# Mutational analysis of a minibinder against a glycogen-binding domain protein

The target is a bacterial AMP-activated protein kinase glycogen-binding domain-containing protein, possibly represented here by a single domain.

Target sequence: MSATAVKRKRVKFELNADEDNTVYVAGSFNDWNPKKNKLKFKDGIFATSVLLPRGRYEYKFVVNDTWCVDPDCEEWAPNEMGSLNSIKTVE

Starting minibinder: NNEKEIKKKLKKVEKKLRKIVKETLKNDSFEDPEVVKEVKEIIEEGRGLGVSTFDPEKIGKEVGRKEGKSKKSTAKIFVLISKFLQ

Backbone model:
């Protein structure tokens, strides 16, 4: 048992959108970089996984360069631009 | 007074937005240039009121939950609304 090891969990981000979109996820975990984490379309859904330690992360999807909240996310927080960010809590 | 007039205008904008989102979901008309133009104008009108209580993303979620046929339709509404919040 290692009390000093930082455990990271595989955290899944999914978006139900038509295949002809280009989808990224940007958030506090990747410095809000809209080109770092691309979602892949498979089996009717866009998805990707990111290894994240326990914590609270804010994010948005970037769909064809449009930044939008995760429609399936239950928790939101205000951002500096007059919009909302989605919240992912990693337990 | 000014607060009462702003509240009245906000209600009107919210009603317009709910209506166009509902129609767009029912008709699958997300790419219709007239729909896109109308959504843009409504959101600009609401943002122009300068109040923090105008929340078009929340309206899209509420209507999408009630009227949406699929998660894809809901995502399309969010993308459409979000385009004019950039």
């Amino acid at each position: 048992m290692s009390a000093t090891a930082v455990k990271r969990k595989r955290v899944k981000f999914e978006l139900n959108a038509d295949e002809d979109n280009t989808v990224y996820v940007a958030g506090s975990f990747n410095d809000w970089n809209p080109k770092k984490n691309k979602l892949k379309f498979k089996d009717g859904i866009f998805a990707t996984s990111v290894l994240l330690p326990r914590g609270r992360y804010e994010y948005k999807f970037v769909v064809n360069d449009t930044w939008c909240v995760d429609p399936d996310c239950e928790e939101w927080a205000p951002n500096e631009m007059g919009s909302l960010n989605s919240i992912k809590t990693v337990e | 007074n000014n607060e009462k007039e702003i509240k009245k205008k906000l209600k009107k904008v919210e009603k317009k937005l709910r209506k166009i989102v509902k129609e767009t979901l029912k008709n699958d008309s997300f790419e219709d240039p007239e729909v896109v133009k109308e959504v843009k104008e409504i959101i600009e009108e609401g943002r122009g009121l300068g109040v923090s209580t105008f929340d078009p993303e929340k309206i899209g979620k509420e209507v999408g939950r009630k009227e949406g046929k699929s998660k894809k339709s809901t995502a399309k509404i969010f993308v459409l609304i979000s385009k004019f919040l950039q």

All structures and effects on binding described here come from a prediction model's assessment of the interface, and none has been measured.

## K72→L

Binder residue K72, in helix 4, lies against N16 and A17 in a target loop. Replacing it with leucine is predicted to destabilize the complex, and the starting design remains the reference. The mutant cannot be placed reliably on the target. This loop probably suits a long, charged side chain better than a branched hydrocarbon.

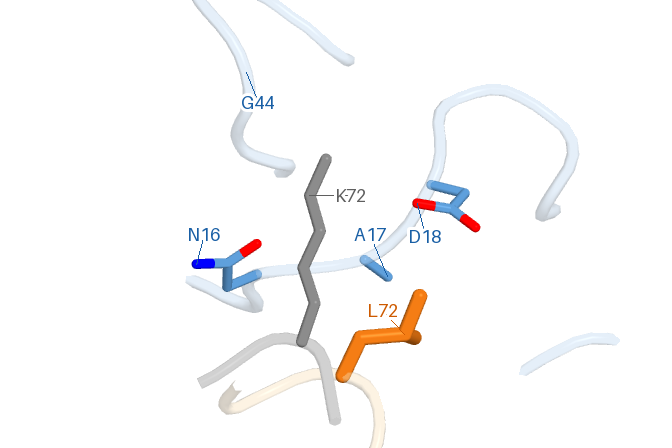
K72→L near target N16, A17, D18 and G44, with the old side chain gray, the new one orange and target residues blue. Here and below, any dashes link polar atoms that lie close in one sampled model; a bond that most other predictions lack is treated as absent in the text.

## E57→R

In binder helix 3, E57 forms a salt bridge with target K60 and hydrogen bonds to target S83 and the L84 backbone. Arginine here is strongly disfavored by the calculation. No dependable binding mode emerges, plausibly because the carboxylate's polar network is lost and a positive charge would face K60.

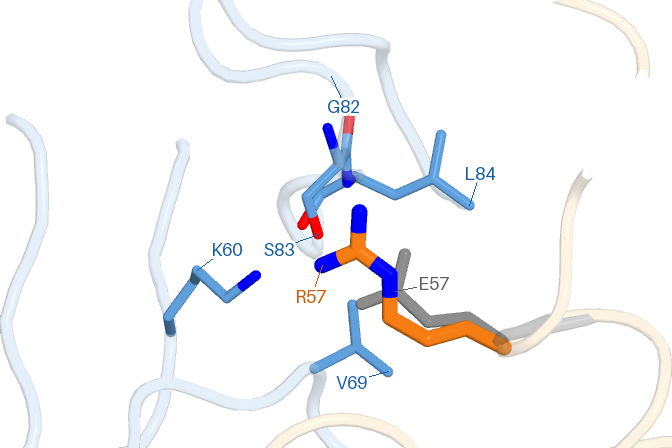
E57→R overlaid on the reference pose, with target K60, V69, G82, S83 and L84.

## R47→V

Valine replaces R47, a residue of binder helix 2 that has no consistent target contact in the reference. The mutant is a poorer predicted binder. Its placement is uncertain, and the contacts do not explain the loss, although valine's low helix propensity could contribute.

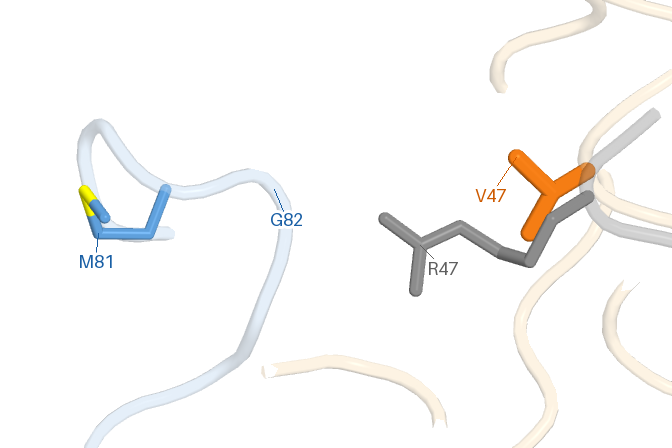
R47→V with target M81 and G82.

## K71→M

K71 in binder helix 4 rests against the target's loop residues N16 and D72. Methionine is predicted to be very damaging. The model finds no convincing arrangement of the partners. Since methionine keeps much of lysine's length, the missing feature may be the positive charge near D72.

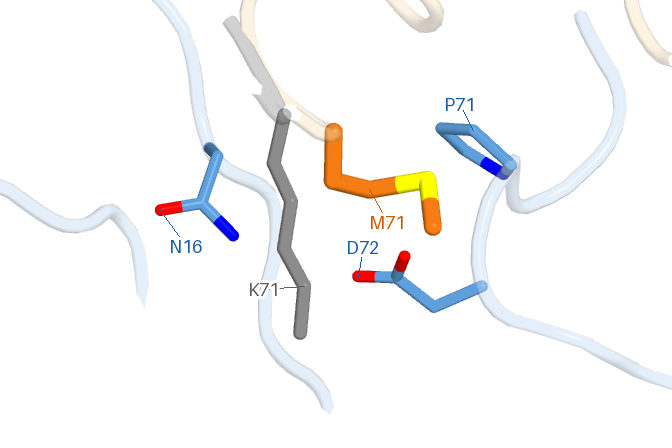
K71→M overlaid on the reference pose, with target N16, P71 and D72.

## V79→A

Alanine shortens V79 of binder helix 4, which sits against the target's strand residues V63 and T66. The mutation is predicted to destabilize the complex greatly. The binder's position becomes ill defined, suggesting that valine's methyl groups supply nonpolar contact that alanine is too small to make.

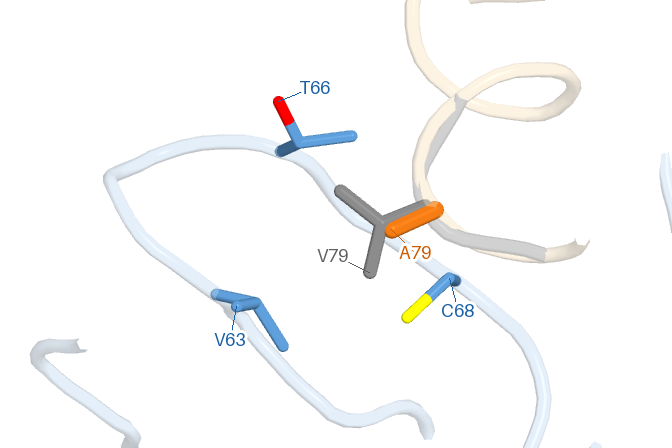
V79→A overlaid on the reference pose, with target V63, T66 and C68.

## K83→N

K83, late in binder helix 4, only grazes target T66. The asparagine mutant is a far poorer predicted binder, with no trustworthy docking geometry. So light a contact does not account for the effect; lost charge or a weakened helix might.

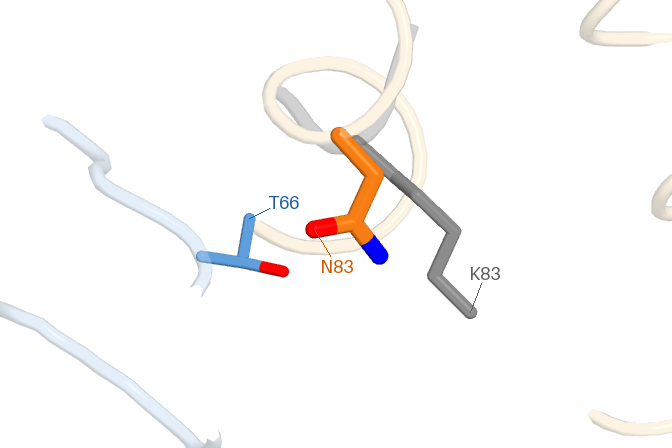
K83→N overlaid on the reference pose, with target T66.

## K71→L

Leucine takes the place of binder K71, beside target N16 and D72. The calculation strongly disfavors it and leaves the complex unresolved. Leucine and methionine differ in shape yet fare alike, which supports the inference that this polar site prefers lysine's amino group.

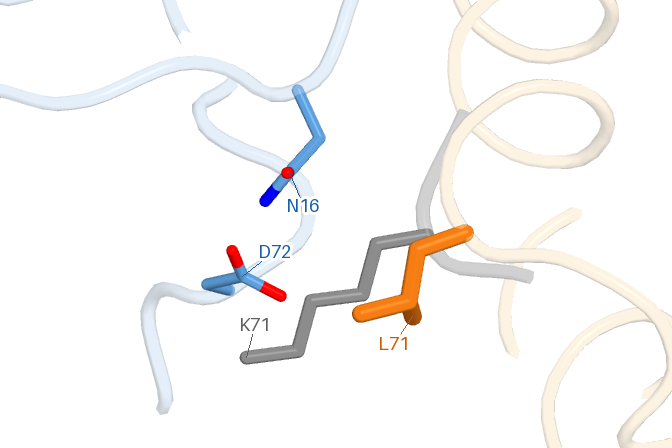
K71→L overlaid on the reference pose, with target N16 and D72.

## K83→Y

Binder K83, with its marginal contact to target T66, becomes tyrosine. This mutation is predicted to be highly damaging. No reliable contacts can be assigned to the ring, but a large aromatic group appears to replace lysine no better than a small amide does.

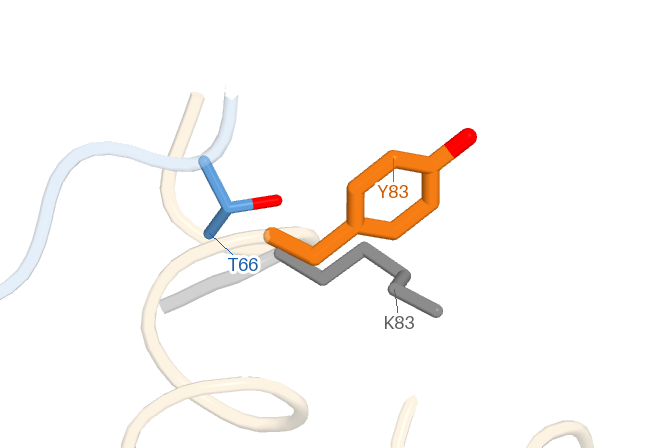
K83→Y overlaid on the reference pose, with target T66.

## K83→M

Methionine offers an uncharged, flexible chain where binder K83 brushes target T66. The mutant is a much poorer predicted binder and has no settled orientation. Methionine suits helices well, so charge loss is the simpler explanation common to all three substitutions, though no salt bridge is seen. The starting design is still the reference.

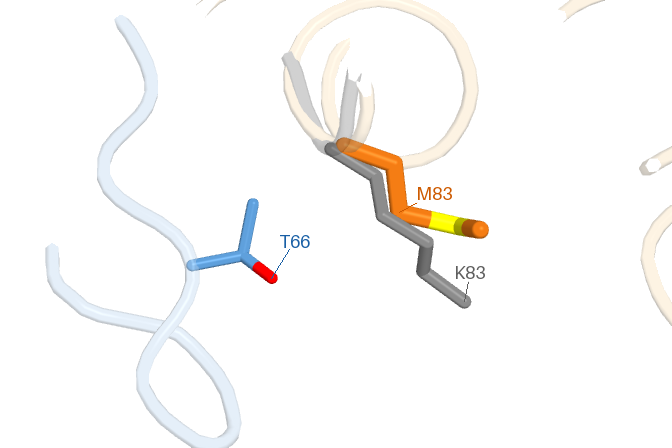
K83→M overlaid on the reference pose, with target T66.

## F78→Y

F78 in binder helix 4 lies against the target's nonpolar loop residues V69 and P71. Tyrosine, which adds only a hydroxyl, is predicted to destabilize the complex severely. The mutant's binding mode is unclear. Its hydroxyl may crowd the site or have to shed water without finding a hydrogen-bond partner.

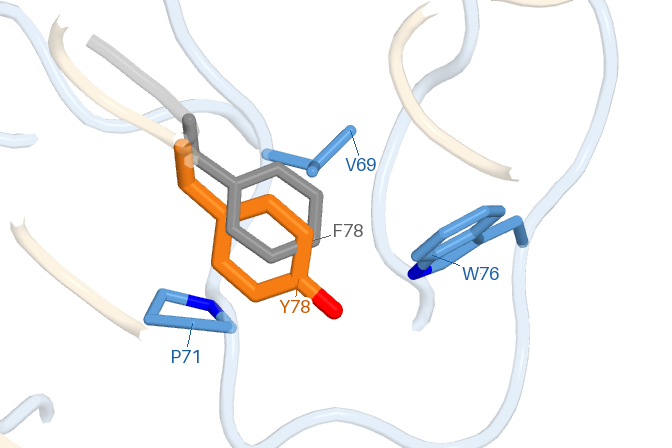
F78→Y with target V69, P71 and W76.

## K61→R

K61 in binder helix 3 leans on target W76. Arginine is strongly favored by the calculation, and this mutant becomes the reference. R61 keeps the W76 contact and adds hydrogen bonds to the target backbone at C73 and E74, while binder E57 gains close contact with target W76, S83 and L84. The broad guanidinium group probably helps by reaching backbone carbonyls while the side chain stays against the indole ring.

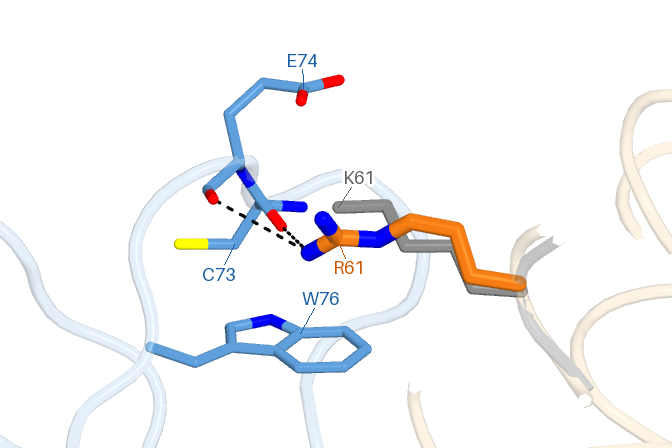
K61→R with target C73, E74 and W76.

## K72→N

In the new reference, binder K72 touches target N16 and A17 and also forms a salt bridge with target D18. Asparagine is predicted to be very damaging, and the binder can no longer be positioned with confidence. Like leucine, it is shorter than lysine and neutral, so it probably cannot complement this acidic loop.

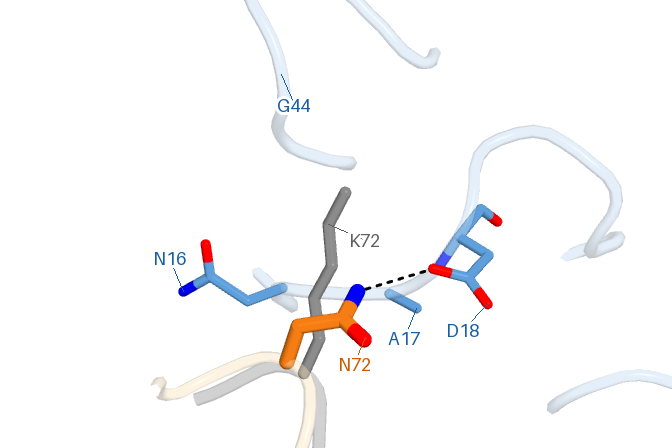
K72→N with target N16, A17, D18 and G44.

## R61→Q

Glutamine replaces binder R61, which contacts target W76 and hydrogen bonds to the backbone of C73 and E74. The result is a poorer predicted binder, so arginine is retained. Q61 still meets W76 but makes none of those hydrogen bonds, the likely cause of the decline. Elsewhere, binder R65 comes against target E74, and binder K71 loses touch with target D72.

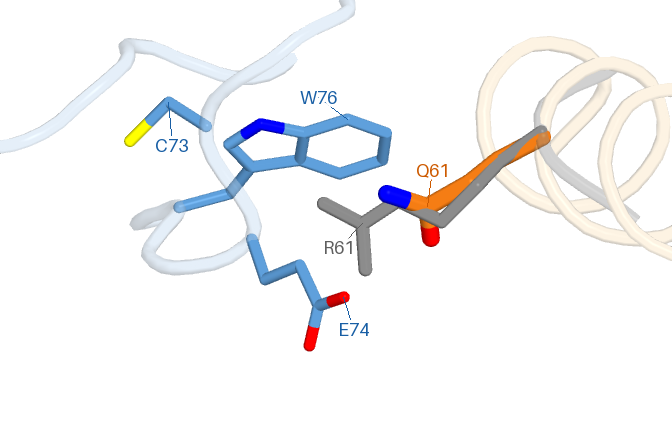
R61→Q with target C73, E74 and W76.

## S82→Y

S82 in binder helix 4 sits against C68 in a target strand. The calculation heavily disfavors tyrosine here and yields no credible placement. The helix probably passes too close to the strand to accommodate an aromatic ring.

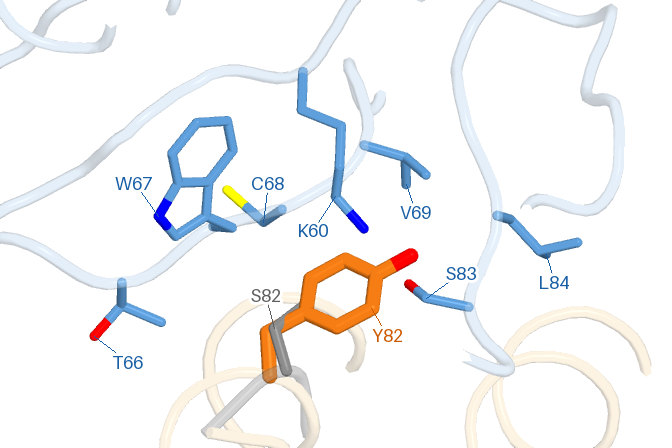
Binder S82→Y with target K60, T66, W67, C68, V69, S83 and L84.

## S82→G

Glycine removes the side chain with which binder S82 meets target C68. The mutation is predicted to stabilize the complex and joins K61→R in the reference. G82 itself only skims target T66 and W67, but binder K58 now contacts target L84, and binder L85 contacts target S83. Removing bulk may let the binder settle closer, outweighing glycine's usual cost in a helix.

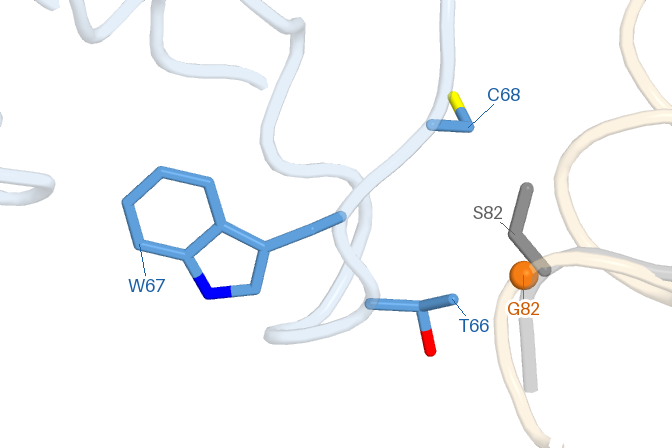
Binder S82→G with target T66, W67 and C68.

## E57→V

Valine replaces binder E57, which pairs with target K60 and both touches and hydrogen bonds to target S83 and L84. The mutant is a far poorer predicted binder, with no well-defined complex. Valine cannot form these polar bonds, and together with the arginine result this points to a need for the carboxylate itself.

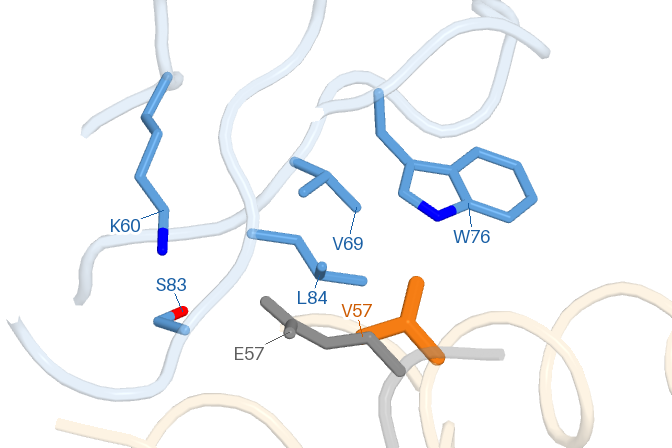
E57→V with target K60, V69, W76, S83 and L84.

## Q86→I

The binder's C-terminal Q86 lies against target W67 and hydrogen bonds to its backbone. Isoleucine is disfavored by the calculation, and glutamine stays. I86 makes only a glancing contact with target M81. A branched, nonpolar side chain is probably a poorer match for the exposed backbone of the strand.

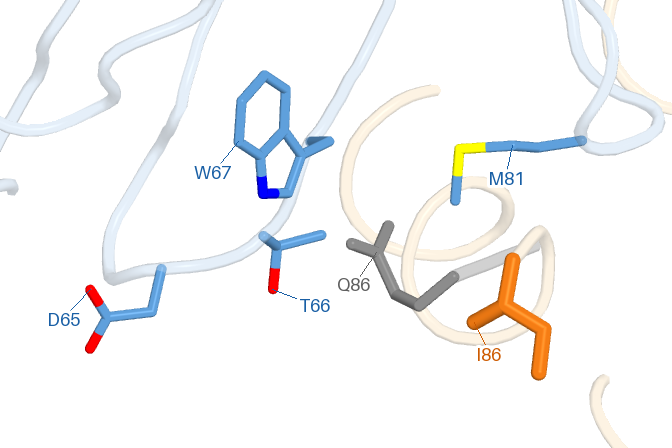
Q86→I with target D65, T66, W67 and M81.

## K58→M

K58 in binder helix 3 rests on target W76 and L84. Methionine is predicted to be advantageous and enters the reference. M58 keeps the same partners, while binder K72 gains close contact with target D18 and binder Q86 loses its hydrogen bond to target W67. Methionine probably covers this hydrophobic patch without the cost of bringing a charge near it.

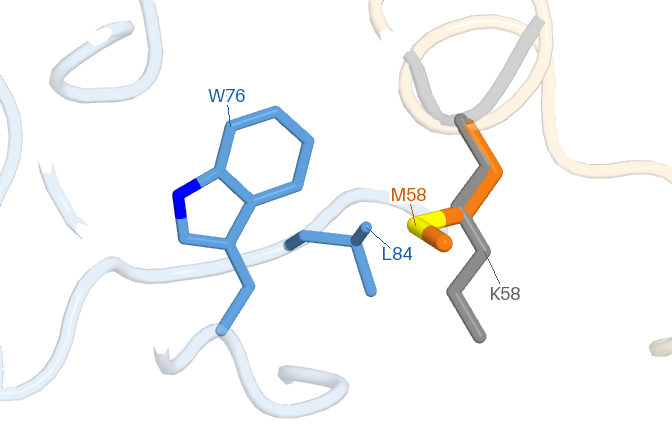
K58→M with target W76 and L84.

## The resulting design

The best design carries K58→M, K61→R and S82→G. It is a far better predicted binder than the starting design, and its interface is modelled with confidence.

Final sequence: NNEKEIKKKLKKVEKKLRKIVKETLKNDSFEDPEVVKEVKEIIEEGRGLGVSTFDPEMIGREVGRKEGKSKKSTAKIFVLIGKFLQ

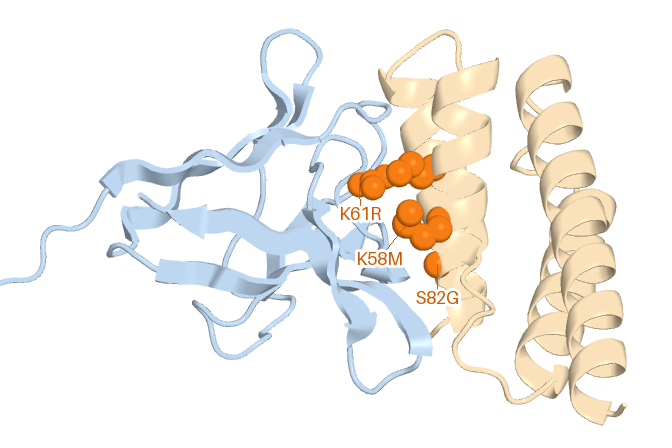
The final complex, with the target pale blue, the binder pale orange and side chains that differ from the start as orange spheres.

## What the target prefers in a binder

On binder helix 3, the predictions favor glutamate at 57 to engage target K60, S83 and L84, and methionine at 58 to cover target W76 and L84. At 61 they favor arginine, which reaches the target backbone at C73 and E74 where lysine and glutamine do not.

On binder helix 4, they favor a close steric fit: phenylalanine at 78 against target V69, P71 and W76, valine at 79 against target V63 and T66, and glycine at 82 beside the strand. Lysine is preferred at binder positions 71 and 72, near target D72 and D18 respectively. Binder K76 also pairs with D18, but its contribution is untested.

At the periphery, the calculations favor keeping binder K83, Q86 and R47, the last of which hydrogen bonds to the backbone of target M81 in the final model. They argue against neutralizing the lysines at 71, 72 or 83, removing the carboxylate at 57, adding a hydroxyl at 78, shrinking 79 or placing a bulky residue at 82. Among the exchanges tested, trading lysine for a nonpolar residue is favored only where the target surface it meets is itself hydrophobic.